The binder covers a largely helical surface of a DUF1828 domain-containing protein from Snodgrassella. Nonpolar side chains run along this surface, mixed with polar and charged ones, and several loops border it. The binder is a 66-residue minibinder with two helices.

Target sequence: MTNNEELTLTEDDWEIERRDDGRILLFSPYKIVSGENFCLFLTVNDEEFYLTDDNYVAMTFSQRGWDIPEEVIDELNSWASAKYKYARLTSSGEIIASSGSGNRWALLIAVNEARLLATLMRVKYYIRNRKDLCRTLLQDGL

Starting binder: MKDMSAEELLKIIEKLVDEIQDIKSEIYKKIDNNDGKDDEDIEKLMVKVWRLEKILFKIVDEFIEQ

Predicted structure:
Amino acid sequence: MTNNEELTLTEDDWEIERRDDGRILLFSPYKIVSGENFCLFLTVNDEEFYLTDDNYVAMTFSQRGWDIPEEVIDELNSWASAKYKYARLTSSGEIIASSGSGNRWALLIAVNEARLLATLMRVKYYIRNRKDLCRTLLQDGL
Amino acid sequence: MKDMSAEELLKIIEKLVDEIQDIKSEIYKKIDNNDGKDDEDIEKLMVKVWRLEKILFKIVDEFIEQ
């Protein structure tokens, strides 16, 4: 029952692992800044589901000396509010996504939105260390 | 000038996200109708979403790695 299962969320397969705490781990082929794979924890109720990265992406940045600034979180959340249906960041930079229905298509969209937020955080991290890029990046593209 | 600037990257991201959101809006309409016969159509739309996201992620990865 604990066999890894593949989810087709992109052309690359995600793996599924049932956890002892009742959550489902979605293990992606995509890398985060630590070189580890991006992962999401899924909680399912009868009528809704909830995704979180358990604040892990933000923690990997903190371990590398970058505590994500509040203004970056606010900027990405303004993007998420305007462009995404499900995914957002908490005030600590935790990636979350939820749906008011257990529809599997909404889950697939939510996973893709969470993955994109992780990608944008990675962009913000890399550009923070390059002064010529930091001056212009995303300032006007809010 | 040949190098991708932060502004150019942002414009590409916004354009791709807008295209993706248009497809997602159509998926939502089909989910709301929920008669079960739309699943094949929704899957085709999701493939388009995945294809666009792969392009977006590749562009971002190349920008970061360079």
């Amino acid at each position: 029952m604990t066999n890894n299962e593949e989810l087709t969320l992109t052309e690359d397969d995600w793996e599924i692992e049932r956890r002892d705490d009742g959550r489902i781990l979605l293990f992606s082929p995509y890398k985060i800044v630590s070189g580890e794979n991006f992962c999401l924890f899924l909680t399912v109720n009868d009528e809704e589901f909830y995704l979180t990265d358990d604040n892990y992406v933000a923690m990997t940045f903190s371990q590398r000396g970058w505590d994500i600034p509040e203004e970056v979180i606010d900027e990405l959340n303004s993007w998420a509010s305007a462009k995404y249906k499900y995914a957002r960041l908490t005030s600590s930079g935790e990636i979350i996504a939820s749906s008011g229905s257990g529809n599997r298509w909404a889950l697939l969209i939510a996973v893709n939105e969470a993955r994109l937020l992780a990608t944008l955080m990675r962009v913000k991290y890399y550009i923070r260390n390059r002064k010529d890029l930091c001056r212009t990046l995303l300032q006007d593209g809010l | 000038m040949k190098d991708m600037s932060a502004e150019e990257l942002l414009k590409i991201i916004e354009k791709l996200v807008d295209e993706i959101q248009d497809i997602k809006s159509e998926i939502y309409k089909k989910i709301d109708n929920n008669d079960g016969k739309d699943d094949e159509d929704i899957e085709k739309l999701m493939v388009k979403v995945w294809r666009l996201e792969k392009i977006l992620f590749k562009i971002v990865d190349e920008f970061i790695e360079q």

All structures and binding outcomes described here are computed predictions, not measurements. Each candidate makes one or more edits to the parent, the best binder so far, which at first is the starting design.

## Candidate 1

The predicted grip of the Gln21Met + Asp39Glu variant on the target loosens. Binder Met21 packs against target Lys83 and Tyr84 but cannot make the glutamine's hydrogen bond to the Lys83 backbone. Binder Glu39 keeps the contacts with target Trp105 and adds a salt bridge to Arg104. The lost hydrogen bond may outweigh these gains, though neither edit is tested alone.

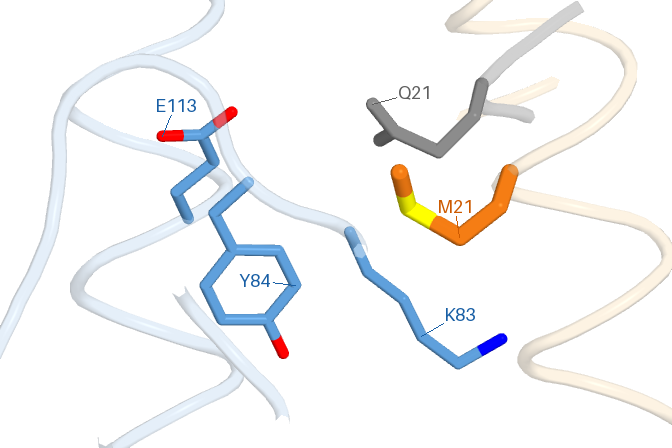
Gln21Met, with the old side chain in gray, the new one in orange, and target Lys83, Tyr84 and Glu113 in blue. Throughout, dashed lines are the polar contacts of just the one model drawn; only those that persist from model to model count as bonds in the text.

## Candidate 2

Think of Ile31Arg as a downgrade to predicted binding. Binder Ile31 rests against target Trp105, whereas the arginine variant cannot be placed reliably. A long, charged side chain is probably a poor substitute for compact hydrocarbon beside this ring.

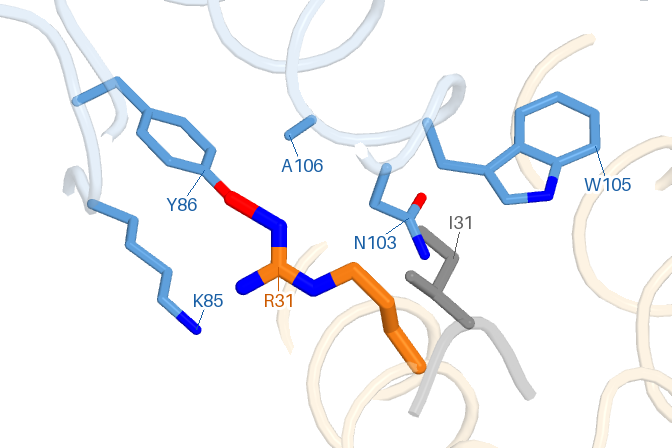
Ile31Arg near target Lys85, Tyr86 and Trp105.

## Candidate 3

The binder with Ala6Phe + Glu43Gln is a weaker predicted hit than the parent. Binder Ala6 only grazes target Leu133, while the phenylalanine reaches Tyr126, Ile127 and Arg130. Binder position 43 lies against target Trp105 before and after. The added packing brings no net benefit, and the contacts do not show why.

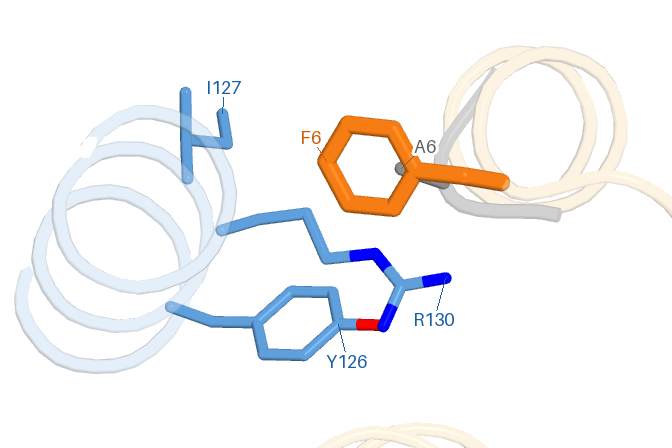
Ala6Phe near target Tyr126, Ile127 and Arg130, with the old binder laid onto the new pose.

## Candidate 4

Relative to the parent, Tyr28Ser + Trp50Tyr is expected to bind worse. Binder Tyr28 packs against target Lys85, which the short serine scarcely reaches. Binder Tyr50 retains target Thr10 and adds Glu11, Asp12 and Asn112. Removing the ring from beside the lysine is a plausible cost, but this pair does not separate the edits.

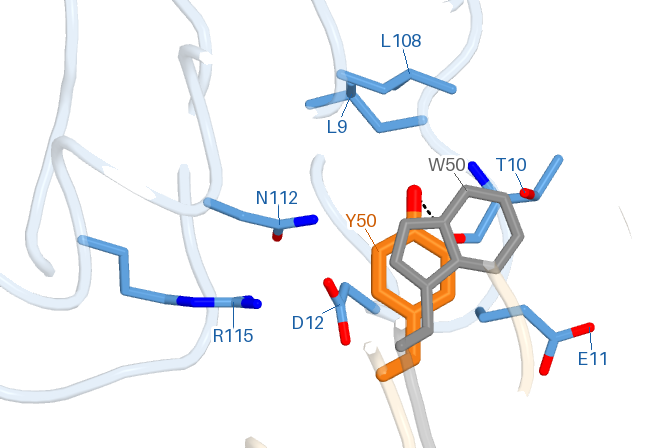
Trp50Tyr among target Thr10, Glu11, Asp12 and Asn112.

## Candidate 5

Engineered into the parent, Leu10Pro + Glu53His greatly loosens modelled binding. In the parent, binder Leu10 touches target Leu137, and binder Glu53 hydrogen-bonds to target Asn112. The variant has no dependable bound structure. Proline lacks the backbone amide hydrogen that a helix uses, so it may disrupt the first helix, although the histidine could also contribute.

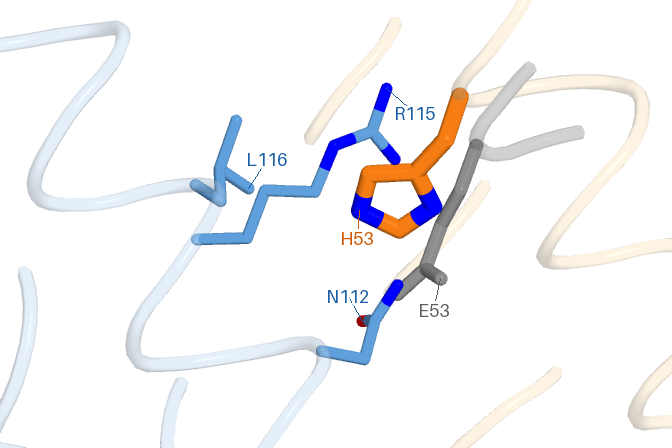
Glu53His beside target Asn112, Arg115 and Leu116.

## Candidate 6

Under Asp39Tyr, predicted binding is far worse. Binder Asp39, at the start of the second helix, both touches and hydrogen-bonds to target Trp105. Where the tyrosine variant sits is uncertain. The site seems to suit a small hydrogen-bond acceptor better than a bulky ring.

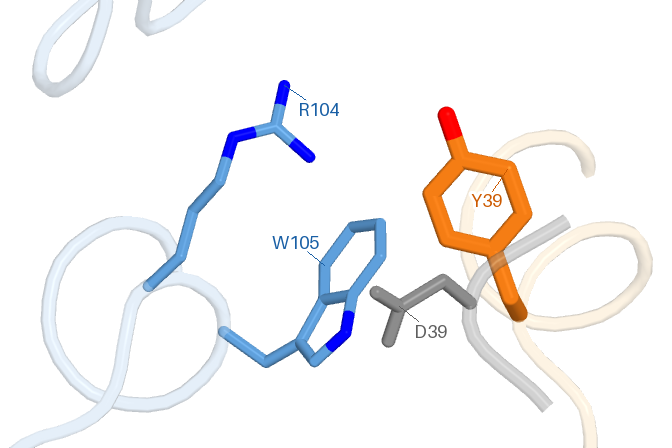
Asp39Tyr beside target Arg104 and Trp105.

## Candidate 7

The modelled grip of the Leu10Val variant loosens sharply. Binder Leu10 meets target Leu137, but no trustworthy pose emerges with valine. Although both residues are nonpolar, valine is shorter and branches next to the backbone, which helices disfavor. Either difference could explain why so conservative an edit costs so much.

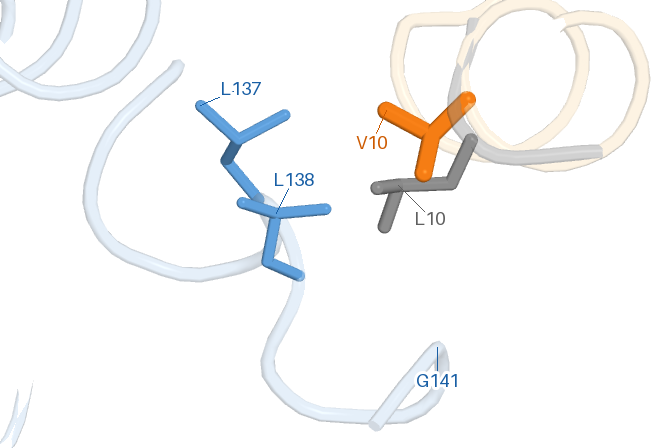
Leu10Val near target Leu137, Leu138 and Gly141, with the variant laid onto the parent's pose.

## Candidate 8

Think of Trp50Arg as a neutral edit for predicted binding. Binder Trp50 leans on target Thr10, while arginine only brushes Thr10, Glu11 and Leu108. The ring therefore seems dispensable. The contact of binder Leu10 with target Leu137 and the hydrogen bond from binder Gln21 also disappear, a warning against explaining earlier losses by those contacts alone. The parent stays.

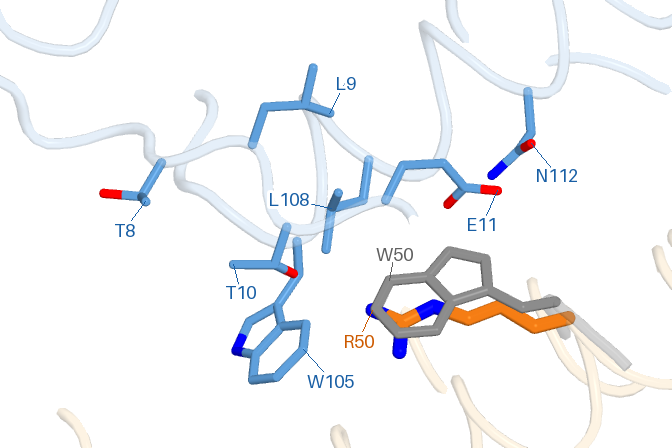
Trp50Arg near target Thr10, Glu11 and Leu108.

## Candidate 9

The binder with Leu10Ala + Gln21Ile is computed to be a weaker hit than the parent. Alanine shortens the side chain that reaches target Leu137, and isoleucine removes the amide that bonds to the backbone of target Lys83. With two edits and an unreliable pose, the loss cannot be apportioned.

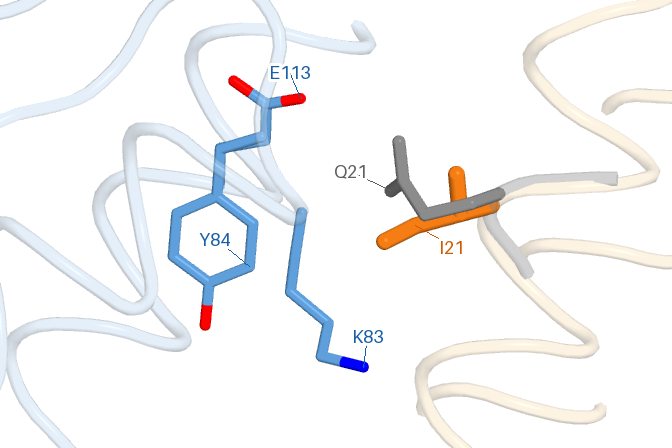
Gln21Ile near target Lys83, Tyr84 and Glu113, with the variant laid onto the parent's pose.

## Candidate 10

Relative to the parent, Glu43Gln is predicted to bind better. Both side chains lie against target Trp105, so the contacts do not explain the gain. A neutral amide may be easier than a carboxylate to shield from water beside the ring. The result also points to Ala6Phe as the liability in candidate 3. Glu43Gln is carried forward into the new parent.

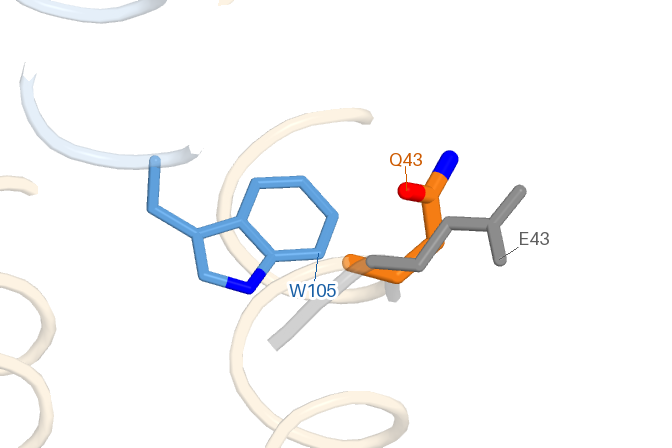
Glu43Gln beside target Trp105.

## Candidate 11

Engineered into this parent, Glu14Val + Trp50Arg severely loosens predicted binding. Binder Glu14 hydrogen-bonds to target Trp79, whereas valine finds no lasting partner. At binder position 50, packing against target Thr10 and Asn112 gives way to a hydrogen bond with the Glu11 backbone and a salt bridge with Asp12. The pose shifts, and binder Gln43 and Met46 leave target Trp105. Because Trp50Arg alone is neutral in the starting design, suspicion falls on the valine or the combination.

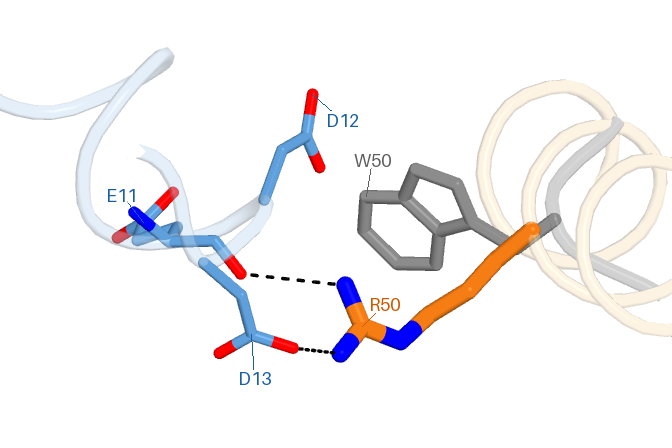
Trp50Arg near target Glu11, Asp12 and Asp13, with the old binder laid onto the new pose.

## Candidate 12

Under Val17Phe + Ile64Ala, computed binding is better. Binder Val17 touches target Trp79 and Lys83, but phenylalanine settles against Leu116, Thr119 and Leu120, a largely nonpolar helical patch well suited to its ring. Binder Ala64 keeps target Tyr126 and gives up Arg122.

Elsewhere, binder Glu7 and Leu10 gain target Leu133, while binder Glu14 loses its hydrogen bond and binder Asp18 its salt bridge to target Lys83. The new packing plausibly outweighs these polar losses, although neither edit is isolated. Both join Glu43Gln in the parent.

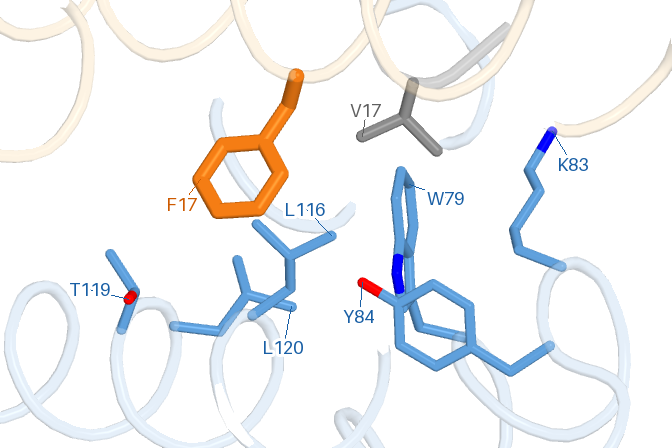
Val17Phe among target Trp79, Lys83, Leu116, Thr119 and Leu120.

## Candidate 13

The predicted grip of the Phe17Tyr variant loosens greatly. The binder's ring keeps target Leu120 but trades Leu116 and Thr119 for Trp79. Tyrosine differs only by a hydroxyl, which needs both room and a hydrogen-bond partner. The patch that accepts phenylalanine probably fails to supply one or both.

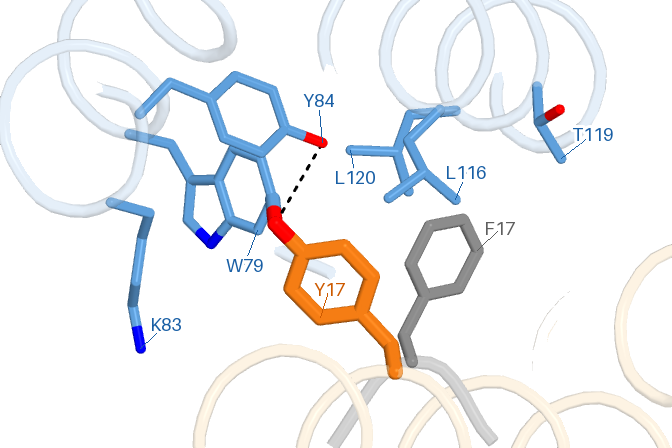
Phe17Tyr among target Trp79, Leu116, Thr119 and Leu120.

## Candidate 14

Think of Trp50Tyr as neutral for modelled binding. Binder Trp50 touches target Thr10, Glu11 and Leu108 in this parent, while tyrosine rests on Asp12. This target loop appears to accept either ring, making Tyr28Ser the likelier cause of the loss in candidate 4, albeit in a different parent. The edit is not kept.

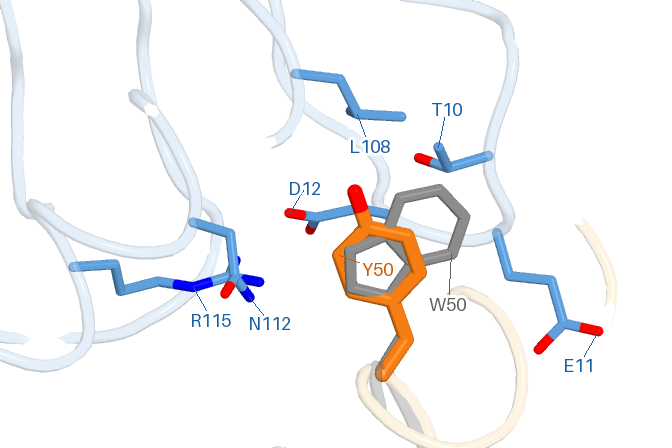
Trp50Tyr near target Thr10, Glu11, Asp12 and Leu108.

## Candidate 15

The binder with Phe17Tyr + Trp50Tyr is a far weaker predicted hit than the parent. Binder Tyr17 loses the phenylalanine's packing and merely skims target Trp79, Lys83, Tyr84 and Leu116. Binder Tyr50 touches target Glu11. Taken with the two single edits, the result points to the hydroxyl at position 17.

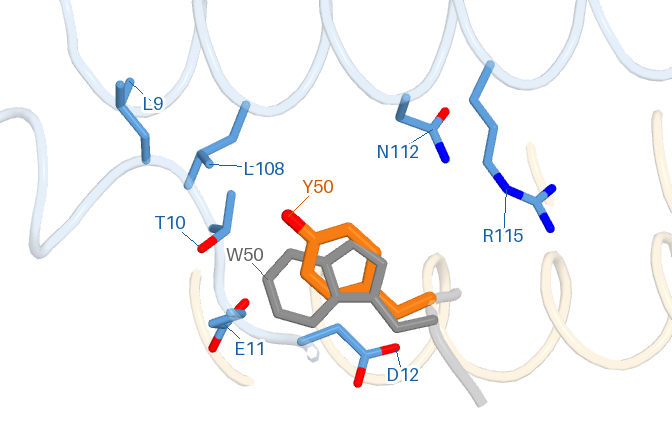
Trp50Tyr beside target Thr10, Glu11 and Asp12.

## Candidate 16

Relative to the parent, Lys37Asn + Trp50Tyr is expected to bind about the same. Binder position 37 lies in the loop between the helices, where neither residue steadily engages the target. Binder Tyr50 keeps target Glu11 while losing Thr10 and Leu108. Both positions seem to tolerate these edits, and the parent is unchanged.

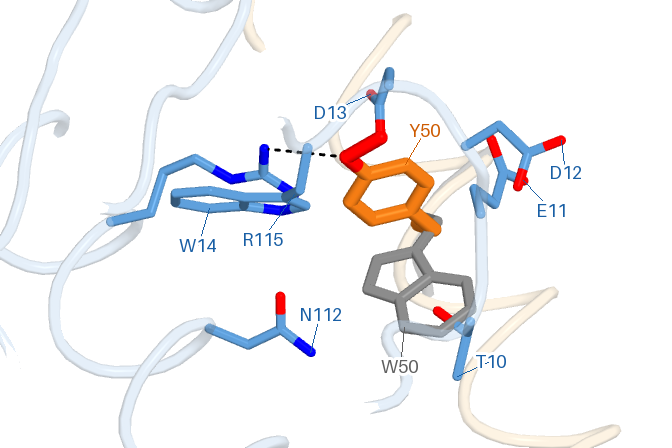
Trp50Tyr with target Thr10 through Trp14, Asn112 and Arg115.

## Candidate 17

Engineered into the parent, Leu10Tyr loosens predicted binding. Binder Leu10 sits against target Leu133 and Leu137. Tyrosine keeps the latter and reaches Val123, Ile127 and Leu142, but binder Glu14 now lies close to the like charge of target Asp140. Packing also changes at distant binder Ile31 and Met46, so the larger ring may disturb the overall fit.

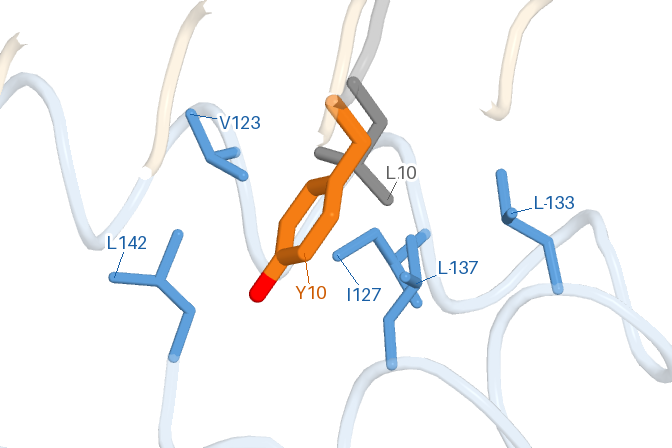
Leu10Tyr among target Val123, Ile127, Leu133, Leu137 and Leu142.

## Candidate 18

Under Phe63Trp, modelled binding is essentially unaffected. Near the end of the binder's second helix, either ring packs against target Tyr126 and Ile127. There appears to be room for the larger ring but no new partner for it, and the parent keeps phenylalanine.

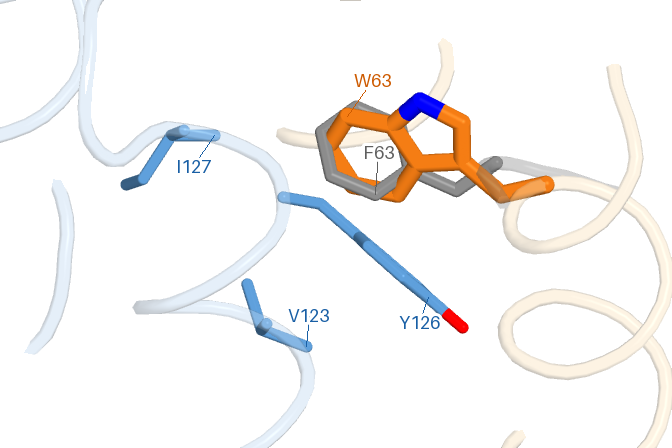
Phe63Trp beside target Val123, Tyr126 and Ile127.

## Candidate 19

The computed grip of the Glu53Gln variant neither tightens nor loosens appreciably. Binder Gln53 retains the hydrogen bond to target Asn112 and the packing against Leu116, but loses the salt bridge to Arg115. Shape and hydrogen bonding may therefore matter more here than charge. The edit is not carried forward.

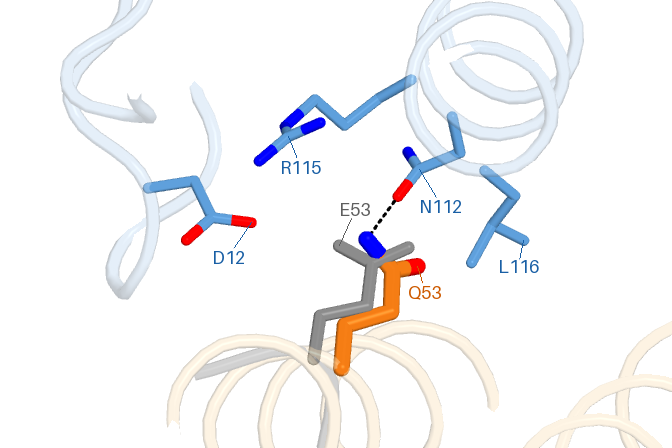
Glu53Gln beside target Asn112, Arg115 and Leu116.

## The resulting binder

The best design is candidate 12, which carries Val17Phe + Glu43Gln + Ile64Ala. It is predicted to bind far better than the starting design, and its interface is modelled with confidence.

Final binder: MKDMSAEELLKIIEKLFDEIQDIKSEIYKKIDNNDGKDDEDIQKLMVKVWRLEKILFKIVDEFAEQ

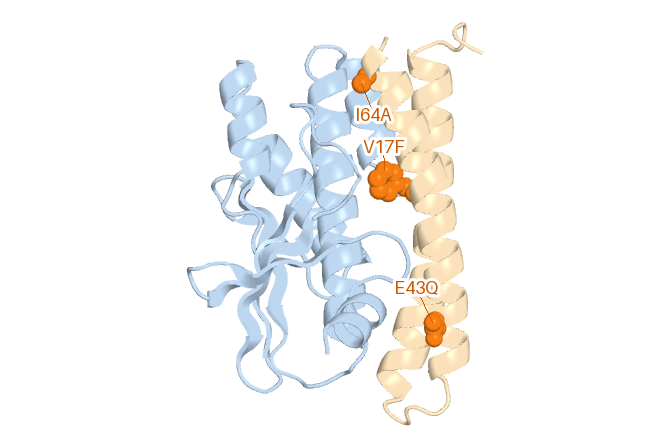
The final complex, with the target in pale blue, the binder in pale orange, and the side chains that differ from the start as orange spheres.

The predictions favor closely fitted nonpolar side chains on the binder's first helix: phenylalanine at position 17 against target Leu116, Thr119 and Leu120, and leucine at position 10 against target Leu133 and Leu137. They disfavor tyrosine at either position, and every candidate that replaces Leu10 fares worse.

Around target Trp105, they favor nonpolar isoleucine at binder position 31, a small acid at 39 and a neutral amide at 43, and they disfavor arginine at 31 and tyrosine at 39. On less direct evidence, they favor keeping binder Gln21 and Tyr28 against target Lys83 and Lys85, and avoiding phenylalanine at binder position 6 and valine at 14.

Along the second helix, the predictions accept either an acid or an amide at binder position 53 to bond with target Asn112, and either tested ring at binder position 63. Binder Phe57 packs against target Tyr30, Arg115 and Thr119, and binder Asp61 pairs with target Arg122, though neither is tested by an edit. Binder positions 37 and 50 tolerate change without rewarding it. Across this surface, the predictions favor matching the size and polarity of each site over simply touching more of the target.